Student: The target is a bacterial CHY-type domain-containing protein: MVNVYGNTVDNETRCIHYQSYLDIIAIKFKCCGKYYPCYKCHNENESHATRRWSKEEFDERAILCGHCGYELTINEYMMTETCPHCKSHFNNRCKYDYHHYFRM

The starting antibody Fv, numbered sequentially along each chain, is: VH: EVQLVESGGGLVQPGGSLRLSCAASGFTVSDYYMHWVRQAPGKGLEWVGALDDDGEKDYNSNLKSRFTISRDTSKNTVYLQMNSLRAEDTAVYYCARVDLESGIYALDYWGQGTLVTVSS VL: DIQMTQSPSSLSASVGDRVTITCRASESVVFFLSWYQQKPGKAPKLLIYNGDDLFSGVPSRFSGSGSGTDFTLTISSLQPEDFATYYCKQIWSYPETFGQGTKVEIK

The two are predicted to dock like this:
């Protein structure tokens, strides 16, 4: 069972900051190894500096599907619109926030 | 108004060194990714390298041993240190930025460029 | 390294024509592709970012489409000021790479 930290509002990793039907992803933060629903949840609940995943690390399993619990690599996540395991749709507008999590 | 101004180009002999400057105004360089791109006369664009907002650096693999990107935040300026220069390094060198906060994963503003000529 | 191949290398067209330029990546770049316009003696200018997003101040006759390996820049009605060389660029993988360019000449 994978723990998700921060200000979640349901069992599919929606949080106080992002609550759309498609906001079902949590991200493992490189700096602490914990899953949070978004960078705002991480930054509000941690005192350490955020560190981003570099492109050579994009094979790390650092994305959690909140619907089924499947863990994606960063490469898999960026190349798909749906979970490869349960086929739930992800919010593709998250691409505008990638720089908070990944070194682009 | 966002502005980038390159300087420090000129004529240099093979094996020499040169430091280019990119002075920025209208934004703080440490809040953005800063890139160097070059263009040999009559040729296309070639990415040289980048310095991200955390200070991490990446380079074109052919240049990594000879070129270094740095910044001085007190002067709001980015530098390209070029060592062991060769004739094929002759080009116009541009600096450009990426606006992370706007989610624009592209070079949105460019300087005018500075010419480096490597010739004996 | 990801190779970016533009087609055509050059073209001639009349004012008012629809112009299409393609960019093919040797591997998927997802949506991490941008298009630039460069006029002789000038720095490049950003037109399209993130595959299909129009940059602020760029005329609406410019549009981008595609994802993965195949991307297209379209000028819906060519204007005299669109005489330039156009480049695509990927940022998905290091080293970041440009296409070789497409020169657009007005007939």

Tutor: All structures and binding effects here are computed, not measured.

Student: Where does H:Y105R with L:E96Y stand against the starting design, our first reference?

Tutor: Behind it, by prediction. H:Y105, in CDR-H3, hydrogen-bonds to the target backbone at K95, Y96, Y98 and H99 and rests against H99 and M104. L:E96 only grazes target K55 and M104. The variant cannot be placed reliably, so its contacts are unknown.

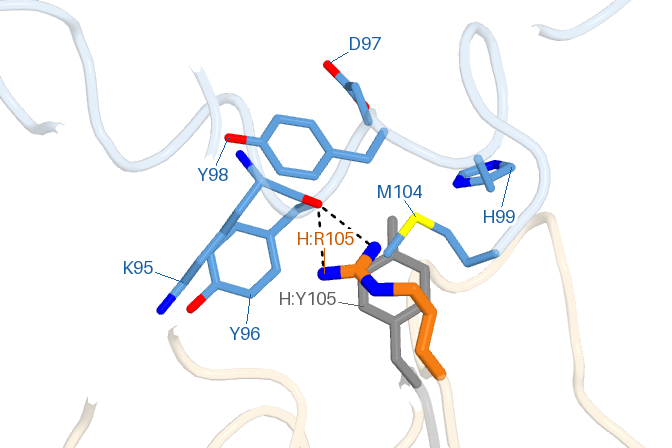
H:Y105R near target K95, Y96, Y98 and H99, with the old side chain gray, the new orange and the target blue. The close-ups each come from a single predicted structure, whose polar contacts are dashed; the text counts only contacts that most of the models share.

Student: Is H:K57E with H:G103K predicted to bind better?

Tutor: No, far worse, with no trustworthy pose. The original residues merely brush target R103 and Y96, respectively. Glycine may allow a CDR-H3 shape that lysine cannot, but neither mutation is tested alone.

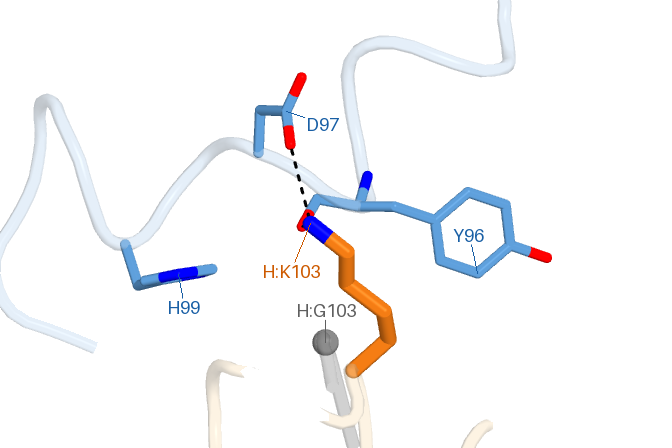
H:G103K near target Y96, D97 and H99.

Student: Would H:D54Y be a gain or a loss?

Tutor: Neither, as modelled. In CDR-H2, a salt bridge to target R52 becomes ring packing, perhaps a fair exchange. Elsewhere, L:W92 loses touch with target M79, and L:Y94 with K55.

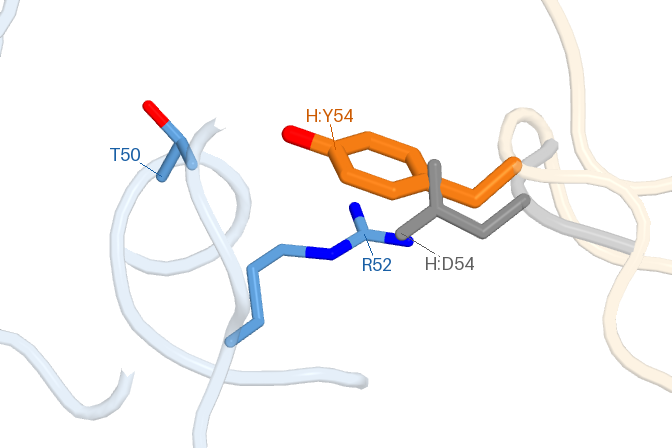
H:D54Y beside target T50 and R52.

Student: Where does H:E56W stand?

Tutor: Level with the reference in predicted binding. Tryptophan still lies against target R103, though the backbone hydrogen bond there disappears, as do H:Y33's bond and packing with target M104. The contacts don't explain why this costs so little.

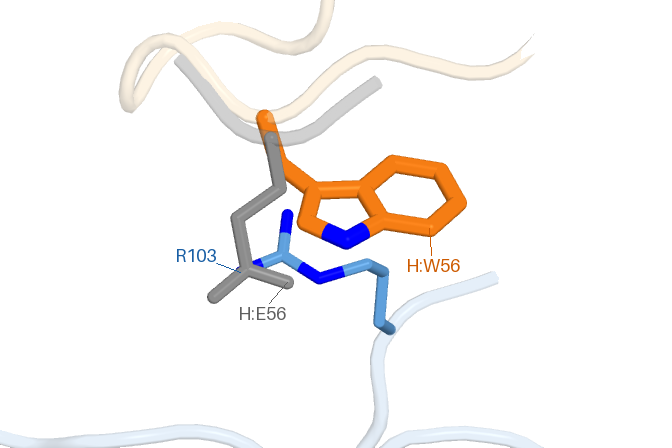
H:E56W beside target R103.

Student: Is L:W92R the better binder?

Tutor: Yes, predicted better, and it becomes the reference. In CDR-L3, tryptophan touches target F58, M78 and M79. Arginine keeps only F58 but hydrogen-bonds to N75, while L:D53 gains packing against target Y96. A long chain with a polar tip seems to suit this partly greasy, partly polar spot.

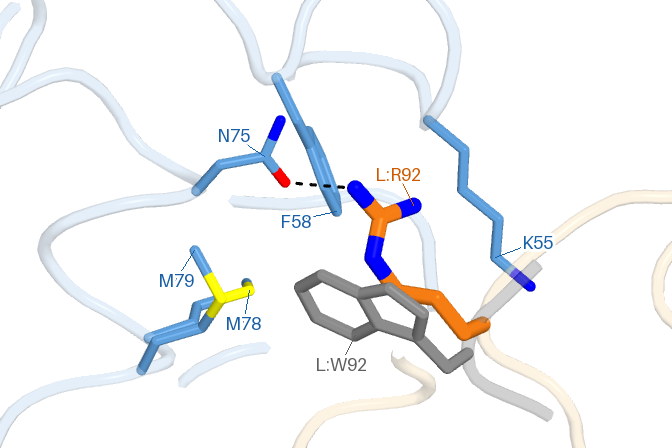
L:W92R among target F58, N75, M78 and M79.

Student: Would H:Y105K be a gain or a loss?

Tutor: A large predicted loss, leaving no dependable pose. Lysine can donate hydrogen bonds, but probably cannot replace a ring nestled against target Y96, H99 and M104.

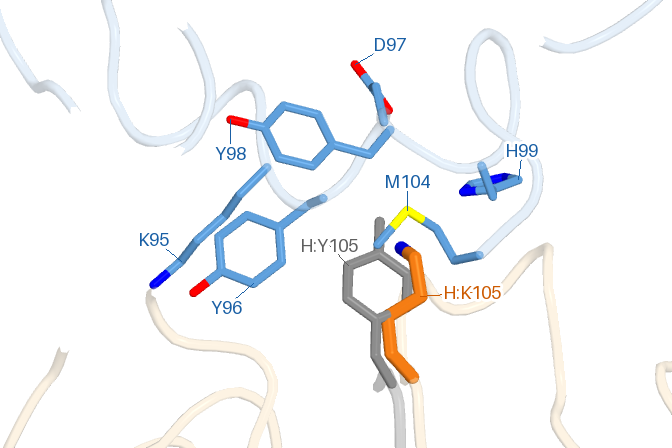
H:Y105K near target Y96, H99 and M104.

Student: Where does H:Y33F with H:Y105T fall?

Tutor: Far behind, computationally, and the binding pose is unresolved. H:Y33, in CDR-H1, only skims target R52, R103 and M104 in this reference. That makes the shortening of H:Y105 the likelier cause, though unproven.

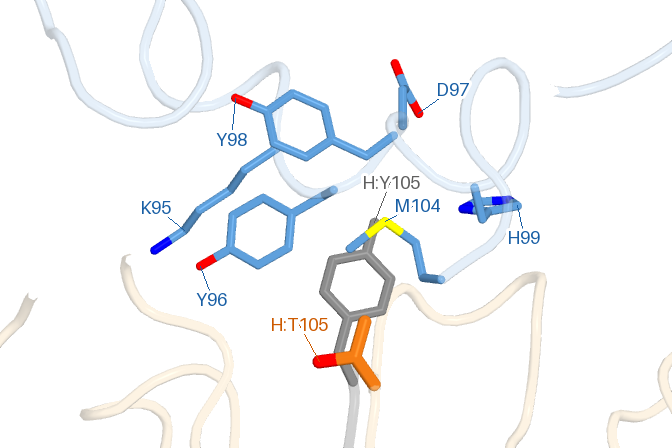
H:Y105T near target K95, Y96, Y98 and H99.

Student: Is H:D52P with H:Y105F expected to bind better?

Tutor: No, far worse, without a credible pose. Phenylalanine lacks the hydroxyl that bonds to the target backbone. Proline removes the charge pairing with target R52 and R103 and may distort CDR-H2. Either could be responsible.

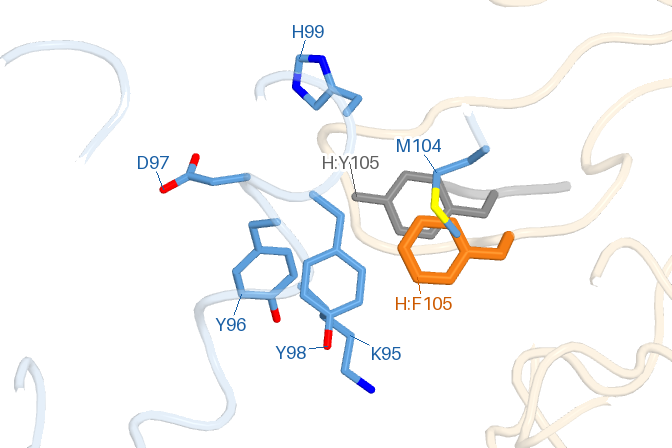
H:Y105F near target K95, Y96, Y98 and H99.

Student: Would H:D54Y with H:L100V be a gain or a loss?

Tutor: A predicted gain, and both carry forward. Tyrosine again trades the salt bridge for packing against target R52. Valine keeps leucine's backbone hydrogen bond and packing with target H99, while L:D53 loses its packing against Y96. H:D54Y was neutral earlier, hinting at valine, but the background differs and the contacts show no clear cause.

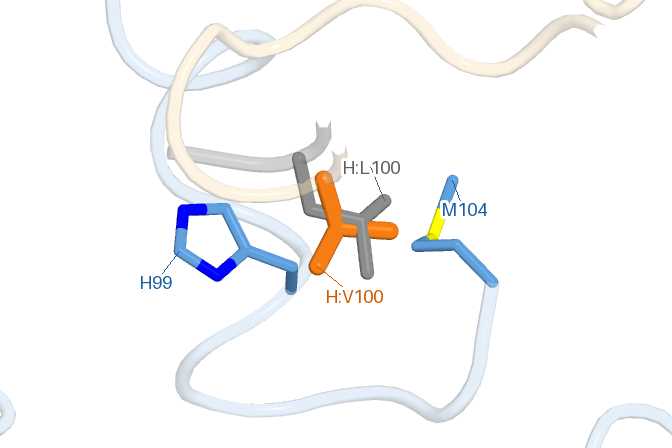
H:L100V near target H99 and M104.

Student: Where does H:Y33F with L:Y94F stand?

Tutor: Far behind in the predictions. Both rings keep their packing, against target M104 and K55 respectively. But H:Y33 now hydrogen-bonds to target R52 and the M104 backbone, which phenylalanine cannot do. That may explain the drop, though the mutations aren't separated.

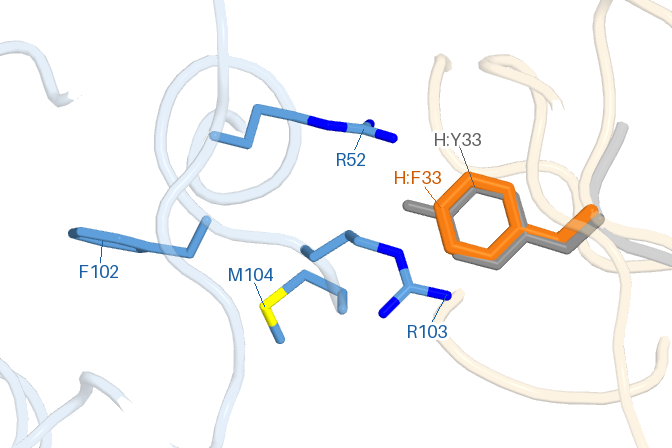
H:Y33F near target R52, R103 and M104.

Student: Is H:D53Y with H:Y54E predicted to do better?

Tutor: No, worse. The salt bridge and ring at target R52 swap positions. Meanwhile H:Y33 loses its bond to the M104 backbone, and H:E56 a salt bridge to target R103. Placement of the acid may matter as well as charge.

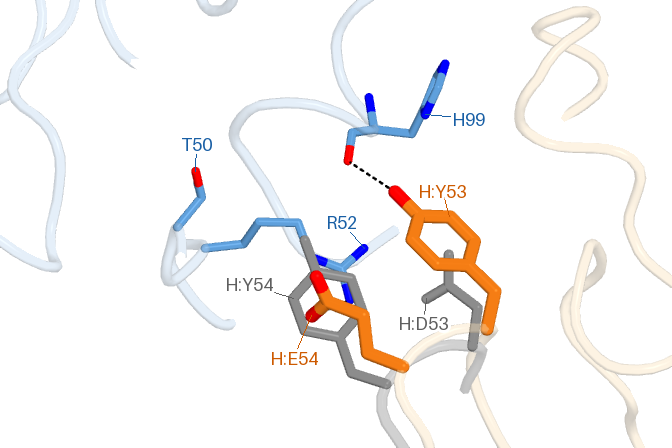
H:D53Y and H:Y54E near target T50 and R52.

Student: Would H:Y54N with H:E101Q be a gain or a loss?

Tutor: Neither, in the model. Asparagine gives up the ring's packing and only grazes target T50 and R52. Glutamine, like the glutamate, just brushes target H99, and also H100. Neither position looks demanding.

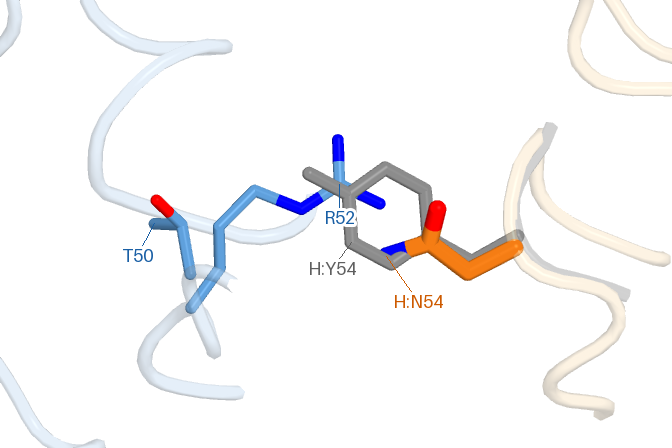
H:Y54N near target T50 and R52.

Student: Where does H:Y54W with L:D53Y stand?

Tutor: It is predicted to trail the reference. Tryptophan covers target T50 as well as R52. In CDR-L2, tyrosine hydrogen-bonds to target K95, where aspartate bonded to Y96. H:Y105 loses its bonds to the Y96 and Y98 backbone, and L:F31 its packing against K95. I suspect the bulkier L:Y53 disturbs this patch, but it isn't isolated.

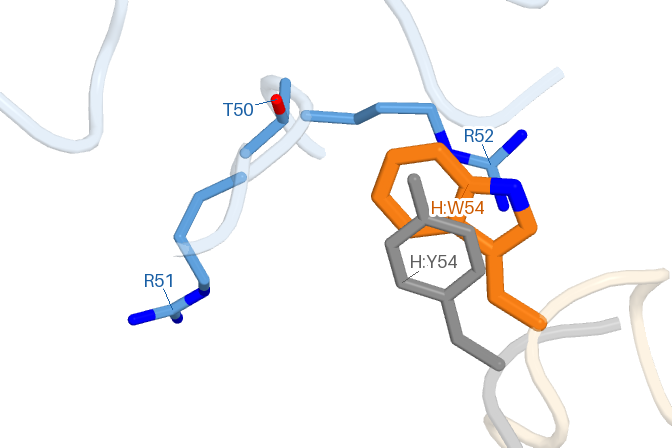
H:Y54W near target T50, R51 and R52.

Student: Is H:Y54R the better binder?

Tutor: No, predicted comparable. Arginine still lies along target R52 and adds a hydrogen bond to the T50 backbone. That perhaps offsets the neighbouring positive charges and H:Y33's lost bond to M104.

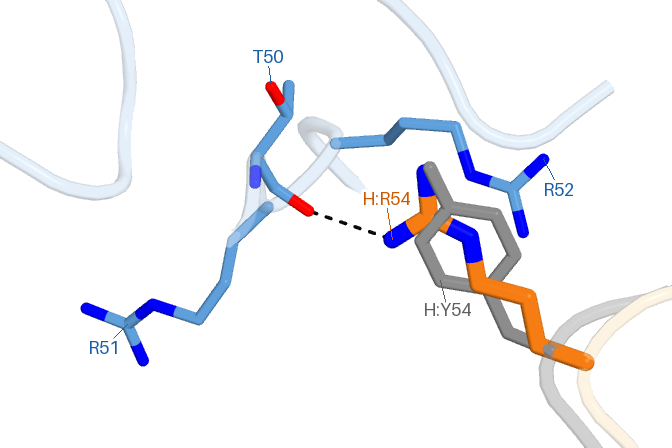
H:Y54R near target T50, R51 and R52.

Student: Would L:V30W with L:R92I be a gain or a loss?

Tutor: A predicted loss. In CDR-L1, tryptophan adds target N75 to valine's contacts with M78 and M79. Isoleucine keeps target F58 but cannot hydrogen-bond to N75. Extra bulk apparently doesn't replace that bond, and may itself cause crowding.

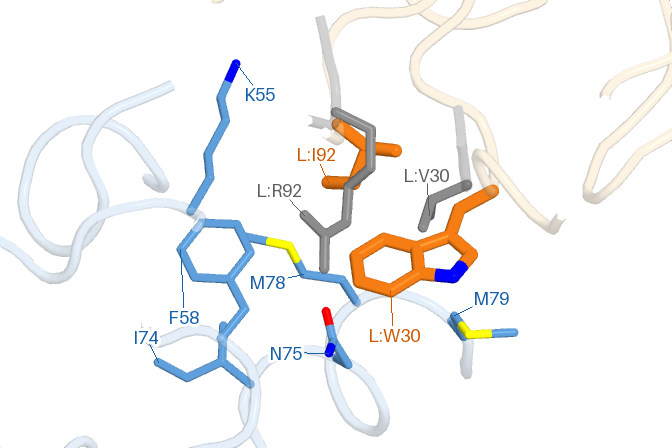
L:V30W and L:R92I near target F58, N75, M78 and M79.

Student: Where does L:V30A with L:Y94N stand?

Tutor: Ahead by prediction, so both are kept. Alanine retains target M79 but releases M78. Asparagine gives up tyrosine's contact with target K55 and just grazes E56. H:Y105 regains its bond to the H99 backbone and L:D53 its packing against Y96, although H:Y33 loses its bond to R52. Smaller side chains may let the antibody settle closer, but neither earns the credit alone.

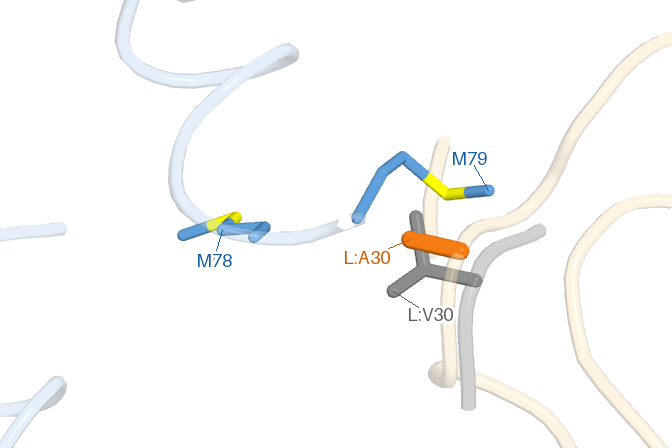
L:V30A beside target M78 and M79.

Student: Which design is best overall?

Tutor: The one carrying H:D54Y, H:L100V, L:V30A, L:W92R and L:Y94N. It is predicted to bind far better than the start, with moderate confidence in its interface: VH: EVQLVESGGGLVQPGGSLRLSCAASGFTVSDYYMHWVRQAPGKGLEWVGALDDYGEKDYNSNLKSRFTISRDTSKNTVYLQMNSLRAEDTAVYYCARVDVESGIYALDYWGQGTLVTVSS VL: DIQMTQSPSSLSASVGDRVTITCRASESVAFFLSWYQQKPGKAPKLLIYNGDDLFSGVPSRFSGSGSGTDFTLTISSLQPEDFATYYCKQIRSNPETFGQGTKVEIK

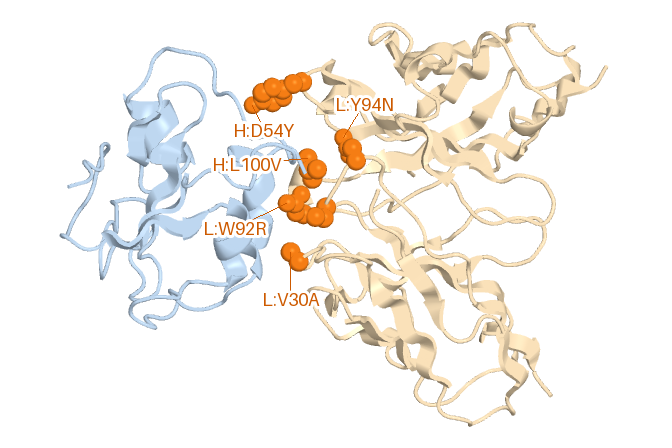
The whole final complex, with the target pale blue, the binder pale orange and side chains differing from the start as orange spheres.

Student: What does this target want from a binder?

Tutor: The predictions favor tyrosine at H:105, bonding to the backbone of the target's K95–H99 helical stretch, and at H:33, reaching target M104. They favor keeping the acids H:D52, H:D53 and H:D58 opposite target R52 and R103, whereas H:54 and H:56 tolerate other chemistry. H:V100 holds target H99 through its backbone and a compact hydrophobic side chain.

On the light chain, they favor arginine at L:92, spanning target F58 and N75, and, jointly, smaller residues at L:30 and L:94. L:D53 bonds to target Y96, and L:I91's backbone and L:E96 hold K55. The rings of L:F31 and L:F32, never varied, cover target K95, Y98, M78 and M104.

Above all, avoid replacing H:Y105. On evidence from paired mutations only, be wary of removing H:Y33's hydroxyl, losing the acids at H:52 or H:53, or adding bulk at H:103, L:30 or L:53.